The starting design is a 119-residue nanobody that the model cannot place with confidence on its target, an MRH domain of the human cation-independent mannose-6-phosphate receptor.

Target sequence: ELCSYTWEAVDTKNNVLYKINICGSVDIVQCGPSSAVCMHDLKTRTYHSVGDSVLRSATRSLLEFNTTVSCDQQGTNHRVQSSIAFLCGKTLGTPEFVTATECVHYFEWRTTAACKK

Starting nanobody: EVQLVESGGGVVQPGGSLRLSCAASGSILGFMNLYWYRQAAGIERELIATITFRNNAVYVDSVKGRFTISRDNSENTMYLQMNSLRAEDTGLYYCAARRPRSPSDEYYWGQGTLVTVSS

A model of the two together, with the target as the first chain:
């Protein structure tokens, strides 16, 4: 059910619009052909993939999407990635932006799809 | 389906204000993400502001602090309050709407309202 859609989330502090497709890719050329989490930075008017469609890891409650993009930190190689935590909820819900570090973009999604059967 | 009609465009002097409205027919805007786009002559239509169905708003830098997007779900209408207008703000302003869970980037568009900022 969640796989049939491209979803949107916003970071109001940093003026960022995210498009998210957890089972495929978003159709935004500027984020590349295989982006699961596409960041539209309205401050700079640029697009960046912050999660590629190939999963880094997946559990029932957590999806992690990696990229090949380095985030430059002193002494340590890191890659830009996104993490979506799924929580049991009363409706289908939408993903909500939580926070971002230099390298990782975090979302929560309260959804009936995350509830035990 | 949703039809969108913009109004409130006109001619205004630099530094002035205008309030654009986007009225929807039929469906409730309260379940949709809403957008204002702007198109200047010879330039592609560009997103300038968006407000989610949960009332979280983001803006491009060139309008942040001067423009405010809002919605009134009881009137099925979205607004763009434009203050401190500049000549660069001249263009055709479009409202758009999208369901927050859409199978693709399927948008409903208005026909546009013209804003001219000139002395």
């Amino acid at each position: 059910e969640l796989c049939s859609y491209t979803w949107e989330a916003v970071d109001t502090k940093n003026n960022v619009l995210y498009k998210i497709n957890i089972c495929g890719s978003v159709d935004i050329v500027q984020c590349g052909p295989s982006s699961a989490v596409c960041m539209h930075d309205l401050k700079t008017r640029t697009y960046h993939s912050v999660g590629d469609s190939v999963l880094r890891s997946a559990t029932r409650s957590l999806l992690e999407f990696n990229t090949t993009v380095s985030c430059d930190q002193q002494g340590t190689n890191h890659r830009v990635q996104s993490s979506i935590a799924f929580l049991c909820g009363k409706t289908l819900g939408t993903p909500e932006f939580v926070t971002a570090t230099e390298c990782v973009h975090y979302f929560e999604w309260r959804t009936t799809a995350a509830c035990k059967k | 389906e949703v039809q969108l009609v913009e109004s409130g465009g006109g001619v205004v002097q630099p530094g002035g204000s205008l309030r654009l409205s986007c009225a929807a027919s039929g469906s409730i805007l309260g379940f949709m993400n809403l957008y204002w786009y702007r198109q200047a002559a010879g330039i592609e239509r560009e997103l300038i502001a968006t407000i989610t169905f949960r009332n979280n708003a983001v803006y491009v830098d060139s309008v942040k602090g001067r423009f405010t997007i809002s919605r009134d779900n009881s009137e099925n209408t979205m607004y763009l309050q434009m203050n401190s207008l500049r000549a660069e703000d001249t263009g055709l302003y479009y409202c758009a709407a999208r369901r927050p869970r859409s199978p693709s980037d399927e948008y409903y568009w208005g026909q546009g309202t013209l804003v001219t900022v000139s002395s």

All structures and binding changes here are computed, not measured, and reflect how a structure prediction model rates each variant's interface. Residues are numbered sequentially along each chain, without an antibody numbering scheme. Every replacement is in the nanobody, whose binding loops are CDR1, CDR2 and CDR3.

What does R99->G + P100->V + D105->N + Y107->G do to the starting design? Predicted binding stays just as poor. CDR3 loses two charges, a proline and an aromatic ring, which probably loosens it, but neither version has a reliable placement. The start remains the best design so far.

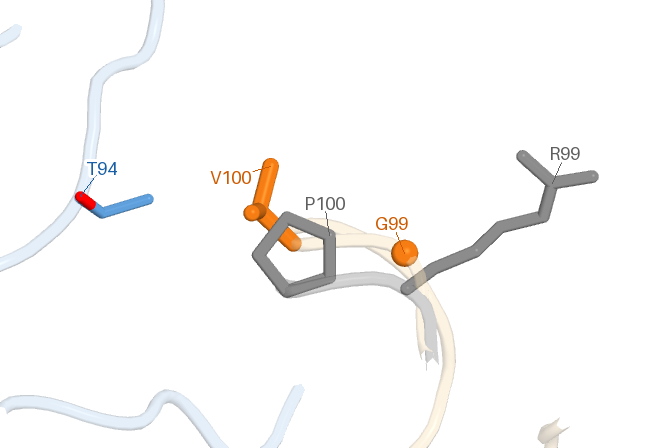
P100->V and R99->G are shown with target T94, with old side chains in gray, new ones in orange and target residues in blue. Each close-up shows one of several predicted models, with close polar atoms joined by dashes; the text goes by what most predictions agree on, which may be fewer bonds.

How does F53->S + V58->L fare in CDR2? The mutant is no more likely to bind, by the model, and is set aside. A small polar group replaces a ring and an aliphatic side chain grows, yet no dependable interface appears.

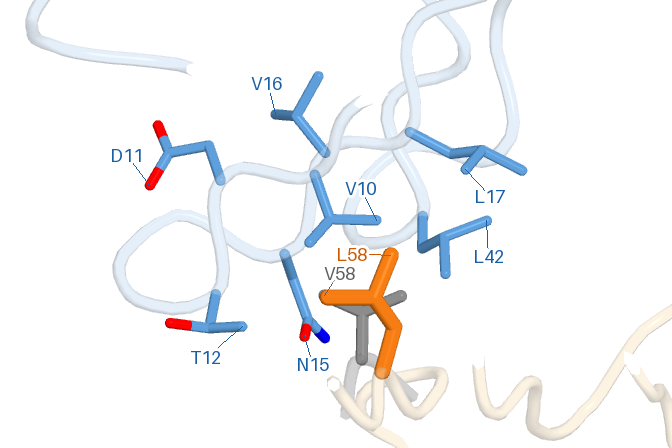
V58->L is shown with target V10, T12, N15, L17 and L42.

Does Y35->N + S102->Y change the prediction? Predicted affinity is as poor as before. Taking a tyrosine out of CDR1 and putting one into CDR3 leaves the nanobody's position uncertain, and neither replacement is kept.

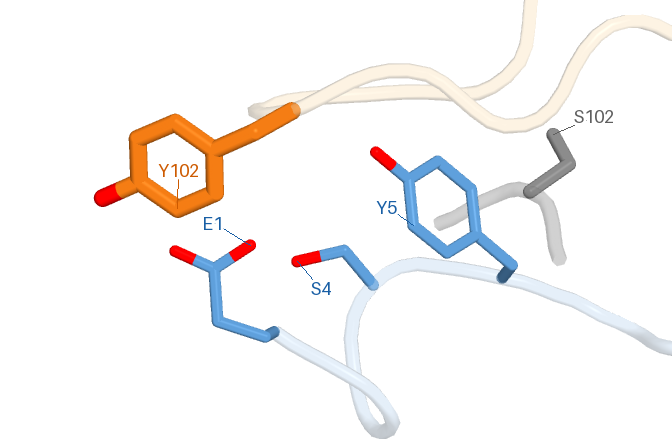
S102->Y is shown with target E1, S4 and Y5, with the old binder overlaid on the new placement.

What follows from V58->Q + R98->H? This is an equally poor predicted binder, so the start stays. Position 58 turns polar and position 98 loses most of its positive charge, with no trustworthy contacts to compare.

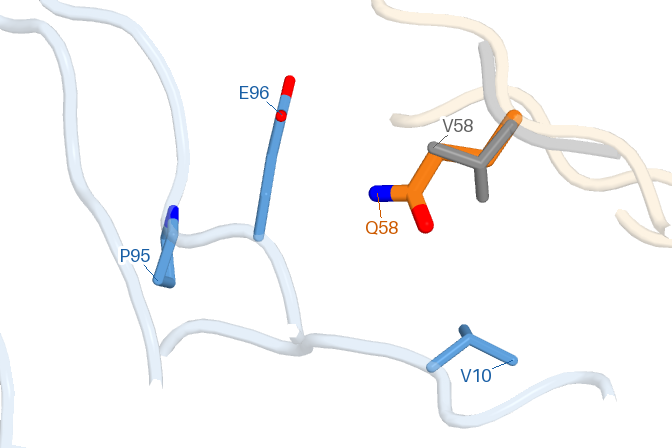
V58->Q is shown with target V10, P95 and E96, with the old binder superimposed.

How does the model respond to Y59->T + P100->N? It predicts no gain in binding. A smaller side chain in CDR2 and a freer backbone in CDR3 still leave the docking unresolved, and both are dropped.

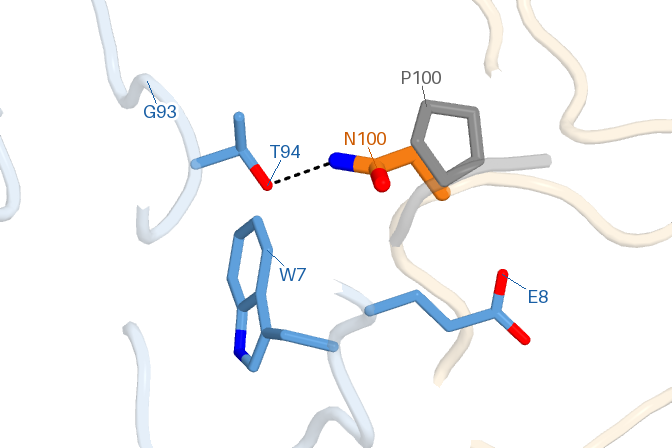
P100->N is shown with target W7, E8, G93 and T94.

What is the effect of I28->S + R54->K + R98->P + D105->N? Predicted binding is again as poor as the start's, and nothing is carried forward. All three loops change, but without a credible complex the replacements cannot be judged separately.

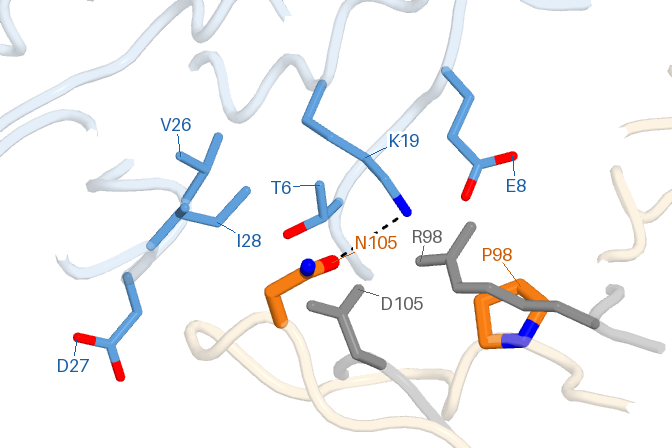
D105->N and R98->P are shown with target T6, E8, K19 and I28.

How does R101->G + Y107->K compare with the start? It is neither a better nor a poorer predicted binder. CDR3 gives up a ring and carries a positive charge in a different place, still without settling on the target, so the start is retained.

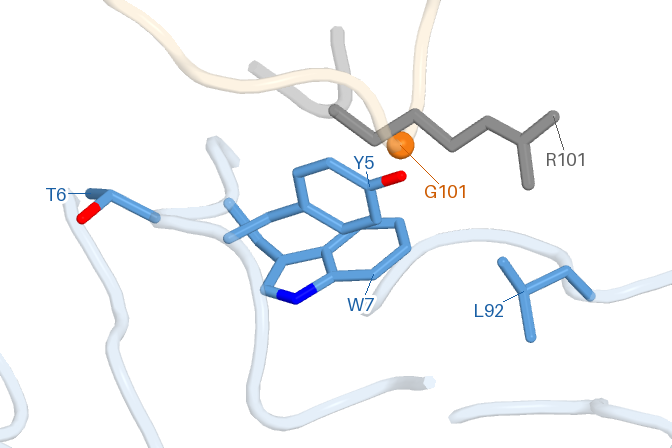
R101->G is shown with target Y5, T6, W7 and L92.

What happens with Y59->R + R101->L? Predicted affinity remains equally poor, and the mutant is discarded. Adding a charge to CDR2 while exchanging one for a hydrophobic group in CDR3 yields no convincing placement.

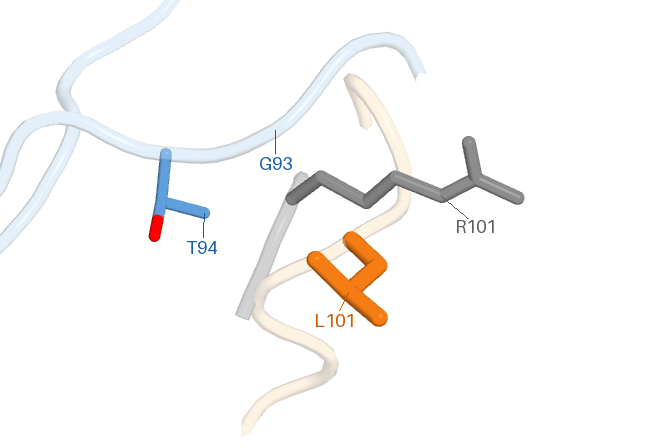
R101->L is shown with target G93 and T94, with the old binder superimposed.

What does R54->K + V58->I do? Predicted affinity rises, and this mutant becomes the best design so far. Where there was no reliable interface, the nanobody now docks with confidence. Its K54 forms a salt bridge with target E96, and its I58 rests against target V10, T12, N15, L17 and L42.

Isoleucine keeps valine's branching near the backbone and adds one carbon, which may fill this partly hydrophobic patch better. Lysine keeps arginine's charge on a smaller head group. Neither can take sole credit: K54 brought no gain in an earlier combination, and leucine and glutamine at 58 were tried only with other partners.

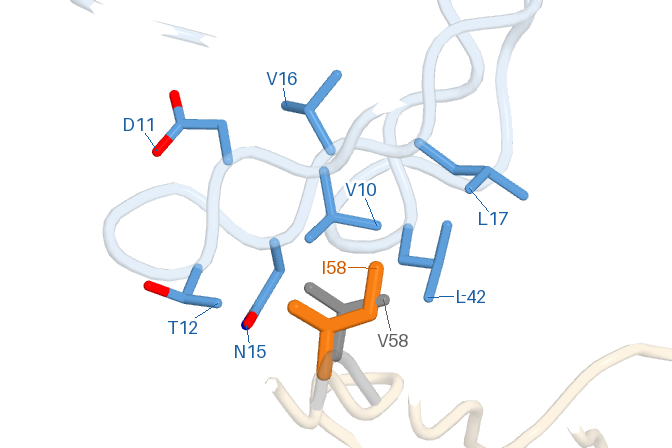
V58->I is shown with target V10, T12, N15, L17 and L42.

On this design, how does N56->I + I58->K + R101->M + S102->Y fare? It is predicted to bind far more weakly and is rejected. Beforehand, binder N56 touches target T12, binder R101 lies against target Y5, W7 and L92, and binder S102 shares a backbone hydrogen bond with target T6. Afterward, the docking is unreliable. Putting a charge into the hydrophobic patch around binder I58 is a plausible cause, though any of the four replacements may contribute.

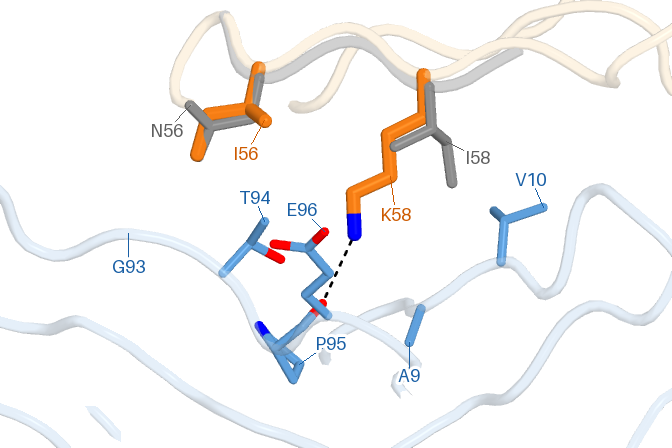
I58->K and N56->I are shown with target A9, V10 and G93 through E96, with the old binder superimposed.

What comes of R101->Y + Y107->P? Predicted affinity falls, so the best design so far stands. The mutant has no secure placement, whereas its parent holds R101 against target Y5, W7 and L92 and hydrogen-bonds to target K19 through Y107. Proline cannot make that bond and restricts the backbone, but its effect cannot be separated from that of the new tyrosine.

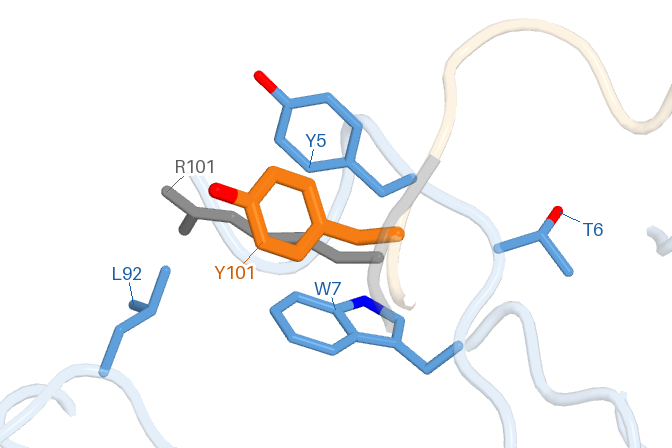
R101->Y is shown with target Y5, T6, W7 and L92.

How does N56->Y + Y59->Q + P100->W + Y107->R turn out? It is a far poorer predicted binder and is not kept. The parent uses the backbones of Y59 and P100 to hydrogen-bond with target N15 and E8, while the mutant no longer docks convincingly. The large rings at 56 and 100 may crowd the interface, and arginine at 107 could repel target K19, the former tyrosine's partner.

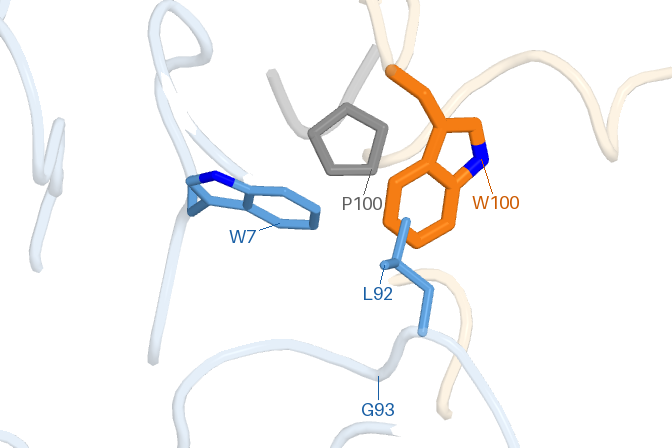
P100->W is shown with target W7, L92 and G93, with the old binder superimposed.

What does the model make of R101->Y + D105->S? The pair is predicted to be very harmful and is dropped. Binder D105 has mixed surroundings, forming a salt bridge with target K19 while lying near the like charge of target E8. Serine removes both attraction and repulsion, tyrosine changes the shape presented to target Y5, W7 and L92, and the placement becomes uncertain. R101->Y has now appeared in two losses, but never alone.

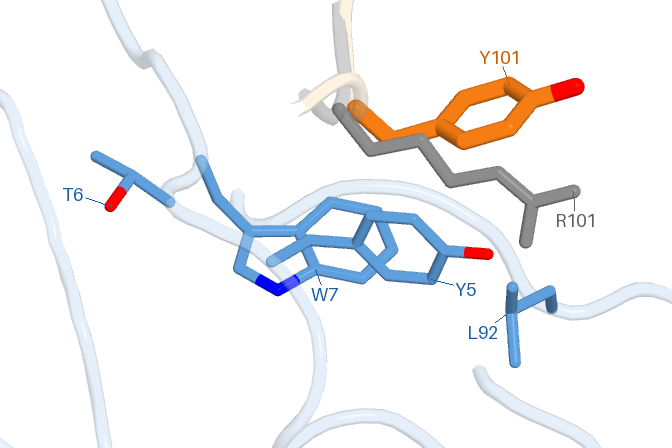
R101->Y is shown with target Y5, T6, W7 and L92.

Where does G30->S + N56->D + D105->N + Y107->P leave the design? The set is predicted to be harmless, with binding about the same, and is not adopted. Binder position 30 makes no lasting contact, and D56 touches target V10 as well as T12. Binder N105 trades the salt bridge for a hydrogen bond to target K19, meets target I28 and avoids the repulsion from target E8, while P107 loses the tyrosine's bond to K19.

Elsewhere, binder K54 and R98 gain contacts with target T94 and T6, while binder I58, V60 and P100 lose those with target V10, R45 and E8, respectively. Gains and losses may cancel. Proline at 107 is tolerated here, so it need not disrupt docking.

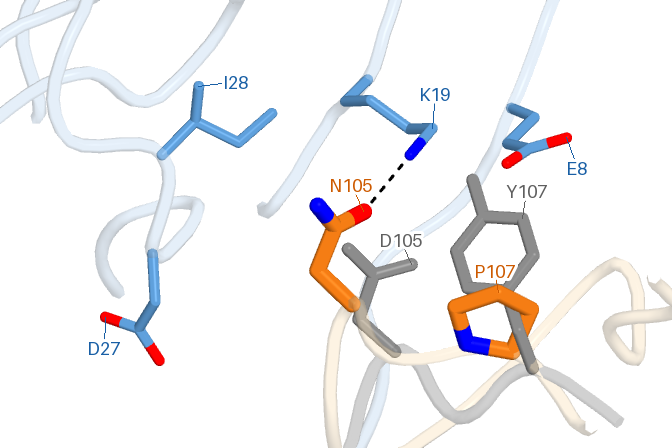
D105->N and Y107->P are shown with target E8, K19, D27 and I28.

What is the result of N55->G + P100->I + R101->Y + S104->T? Predicted affinity rises sharply, and all four replacements enter the best design so far. Binder Y101 takes over arginine's place against target Y5, W7 and L92, an aromatic and hydrophobic surface that should suit a ring. Binder I100 only grazes target T6 and W7, and the backbone hydrogen bond that proline made with target E8 is gone. Positions 55 and 104 have no persistent target contact before or after.

The contacts alone do not explain so large a gain. Both earlier Y101 mutants kept P100, so removing that proline may let the loop seat the ring, but no mutant isolates this.

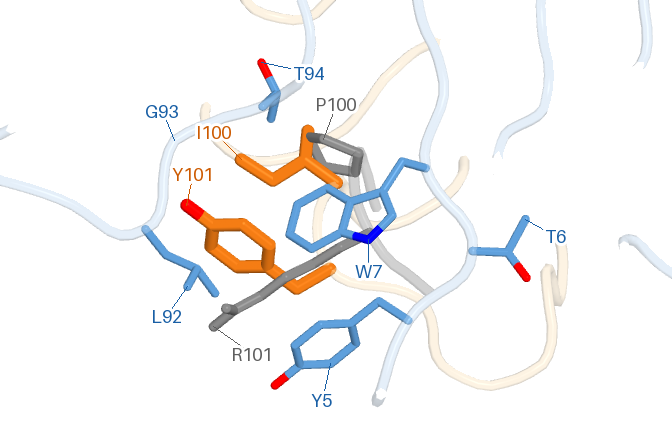
R101->Y and P100->I are shown with target Y5, T6, W7, L92, G93 and T94.

How does L29->I + D105->S affect this design? The mutant is predicted to bind more tightly and becomes the best design so far. Position 29 has no stable target contact in either form. Binder D105 still had its salt bridge to target K19 and its unfavorable closeness to target E8, whereas S105 just brushes target T6, K19 and I28. Binder R98 and the backbone of T104 gain hydrogen bonds to target T6. R98 also no longer sits near the like charge of target K19, and binder P103 loses contact with target Y5.

Less repulsion and new hydrogen bonds may outweigh the lost salt bridge. Since D105->S with R101->Y fared badly before, any benefit probably depends on the surrounding loop, and I29 may contribute indirectly.

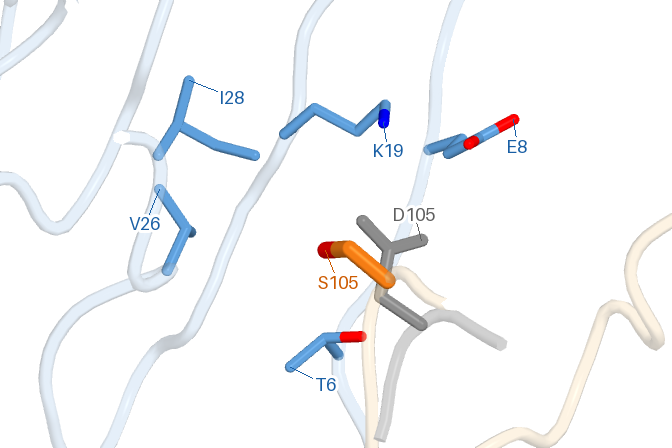
D105->S is shown with target T6, E8, K19, V26 and I28.

What does Y35->M + A57->P bring? The mutant is far less likely to bind, by the model, and is rejected. In the parent, Y35 hydrogen-bonds to target E8 and A57 lightly touches target T12, but the mutant has no dependable placement. Methionine lacks the hydroxyl for that bond, and proline could distort the backbone beside binder I58. Either or both may be responsible.

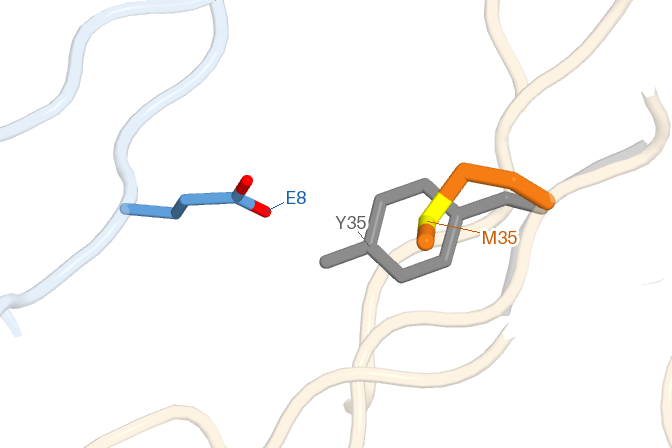
Y35->M is shown with target E8.

The best design overall carries L29->I + R54->K + N55->G + V58->I + P100->I + R101->Y + S104->T + D105->S. It is a far better predicted binder than the start, with a confidently modelled interface.

Final nanobody: EVQLVESGGGVVQPGGSLRLSCAASGSIIGFMNLYWYRQAAGIERELIATITFKGNAIYVDSVKGRFTISRDNSENTMYLQMNSLRAEDTGLYYCAARRIYSPTSEYYWGQGTLVTVSS

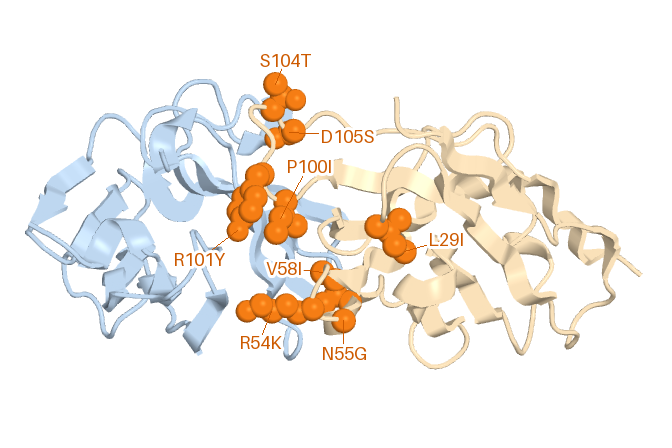
The whole final complex is shown with the target in pale blue, the binder in pale orange and the side chains that differ from the start as orange spheres.

Against this target, the predictions favor a binder that covers two largely hydrophobic patches. Isoleucine at 58 suits the one around target V10, L17 and L42, with framework L47 and V60 also meeting L42. Tyrosine at 101 suits target Y5, W7 and L92 and hydrogen-bonds to the backbone of target G93, though it is favored only in designs that also carry G55, I100 and T104.

Around these patches, the predictions favor matched polar groups. Binder K54 and E46 form salt bridges with target E96 and R45, binder N33 and Y35 donate hydrogen bonds to target E8, and binder R98 and the backbones of S102 and T104 hold target T6. A small neutral residue fits at 105 in the final loop, while the bond from binder Y107 to target K19 appears dispensable in at least one setting. The predictions disfavor combinations that put a charge at 58, place bulky rings at 56 and 100, or remove the hydroxyl at 35 while adding proline at 57. Every mutant carries several replacements, so each preference is an inference tied to its context.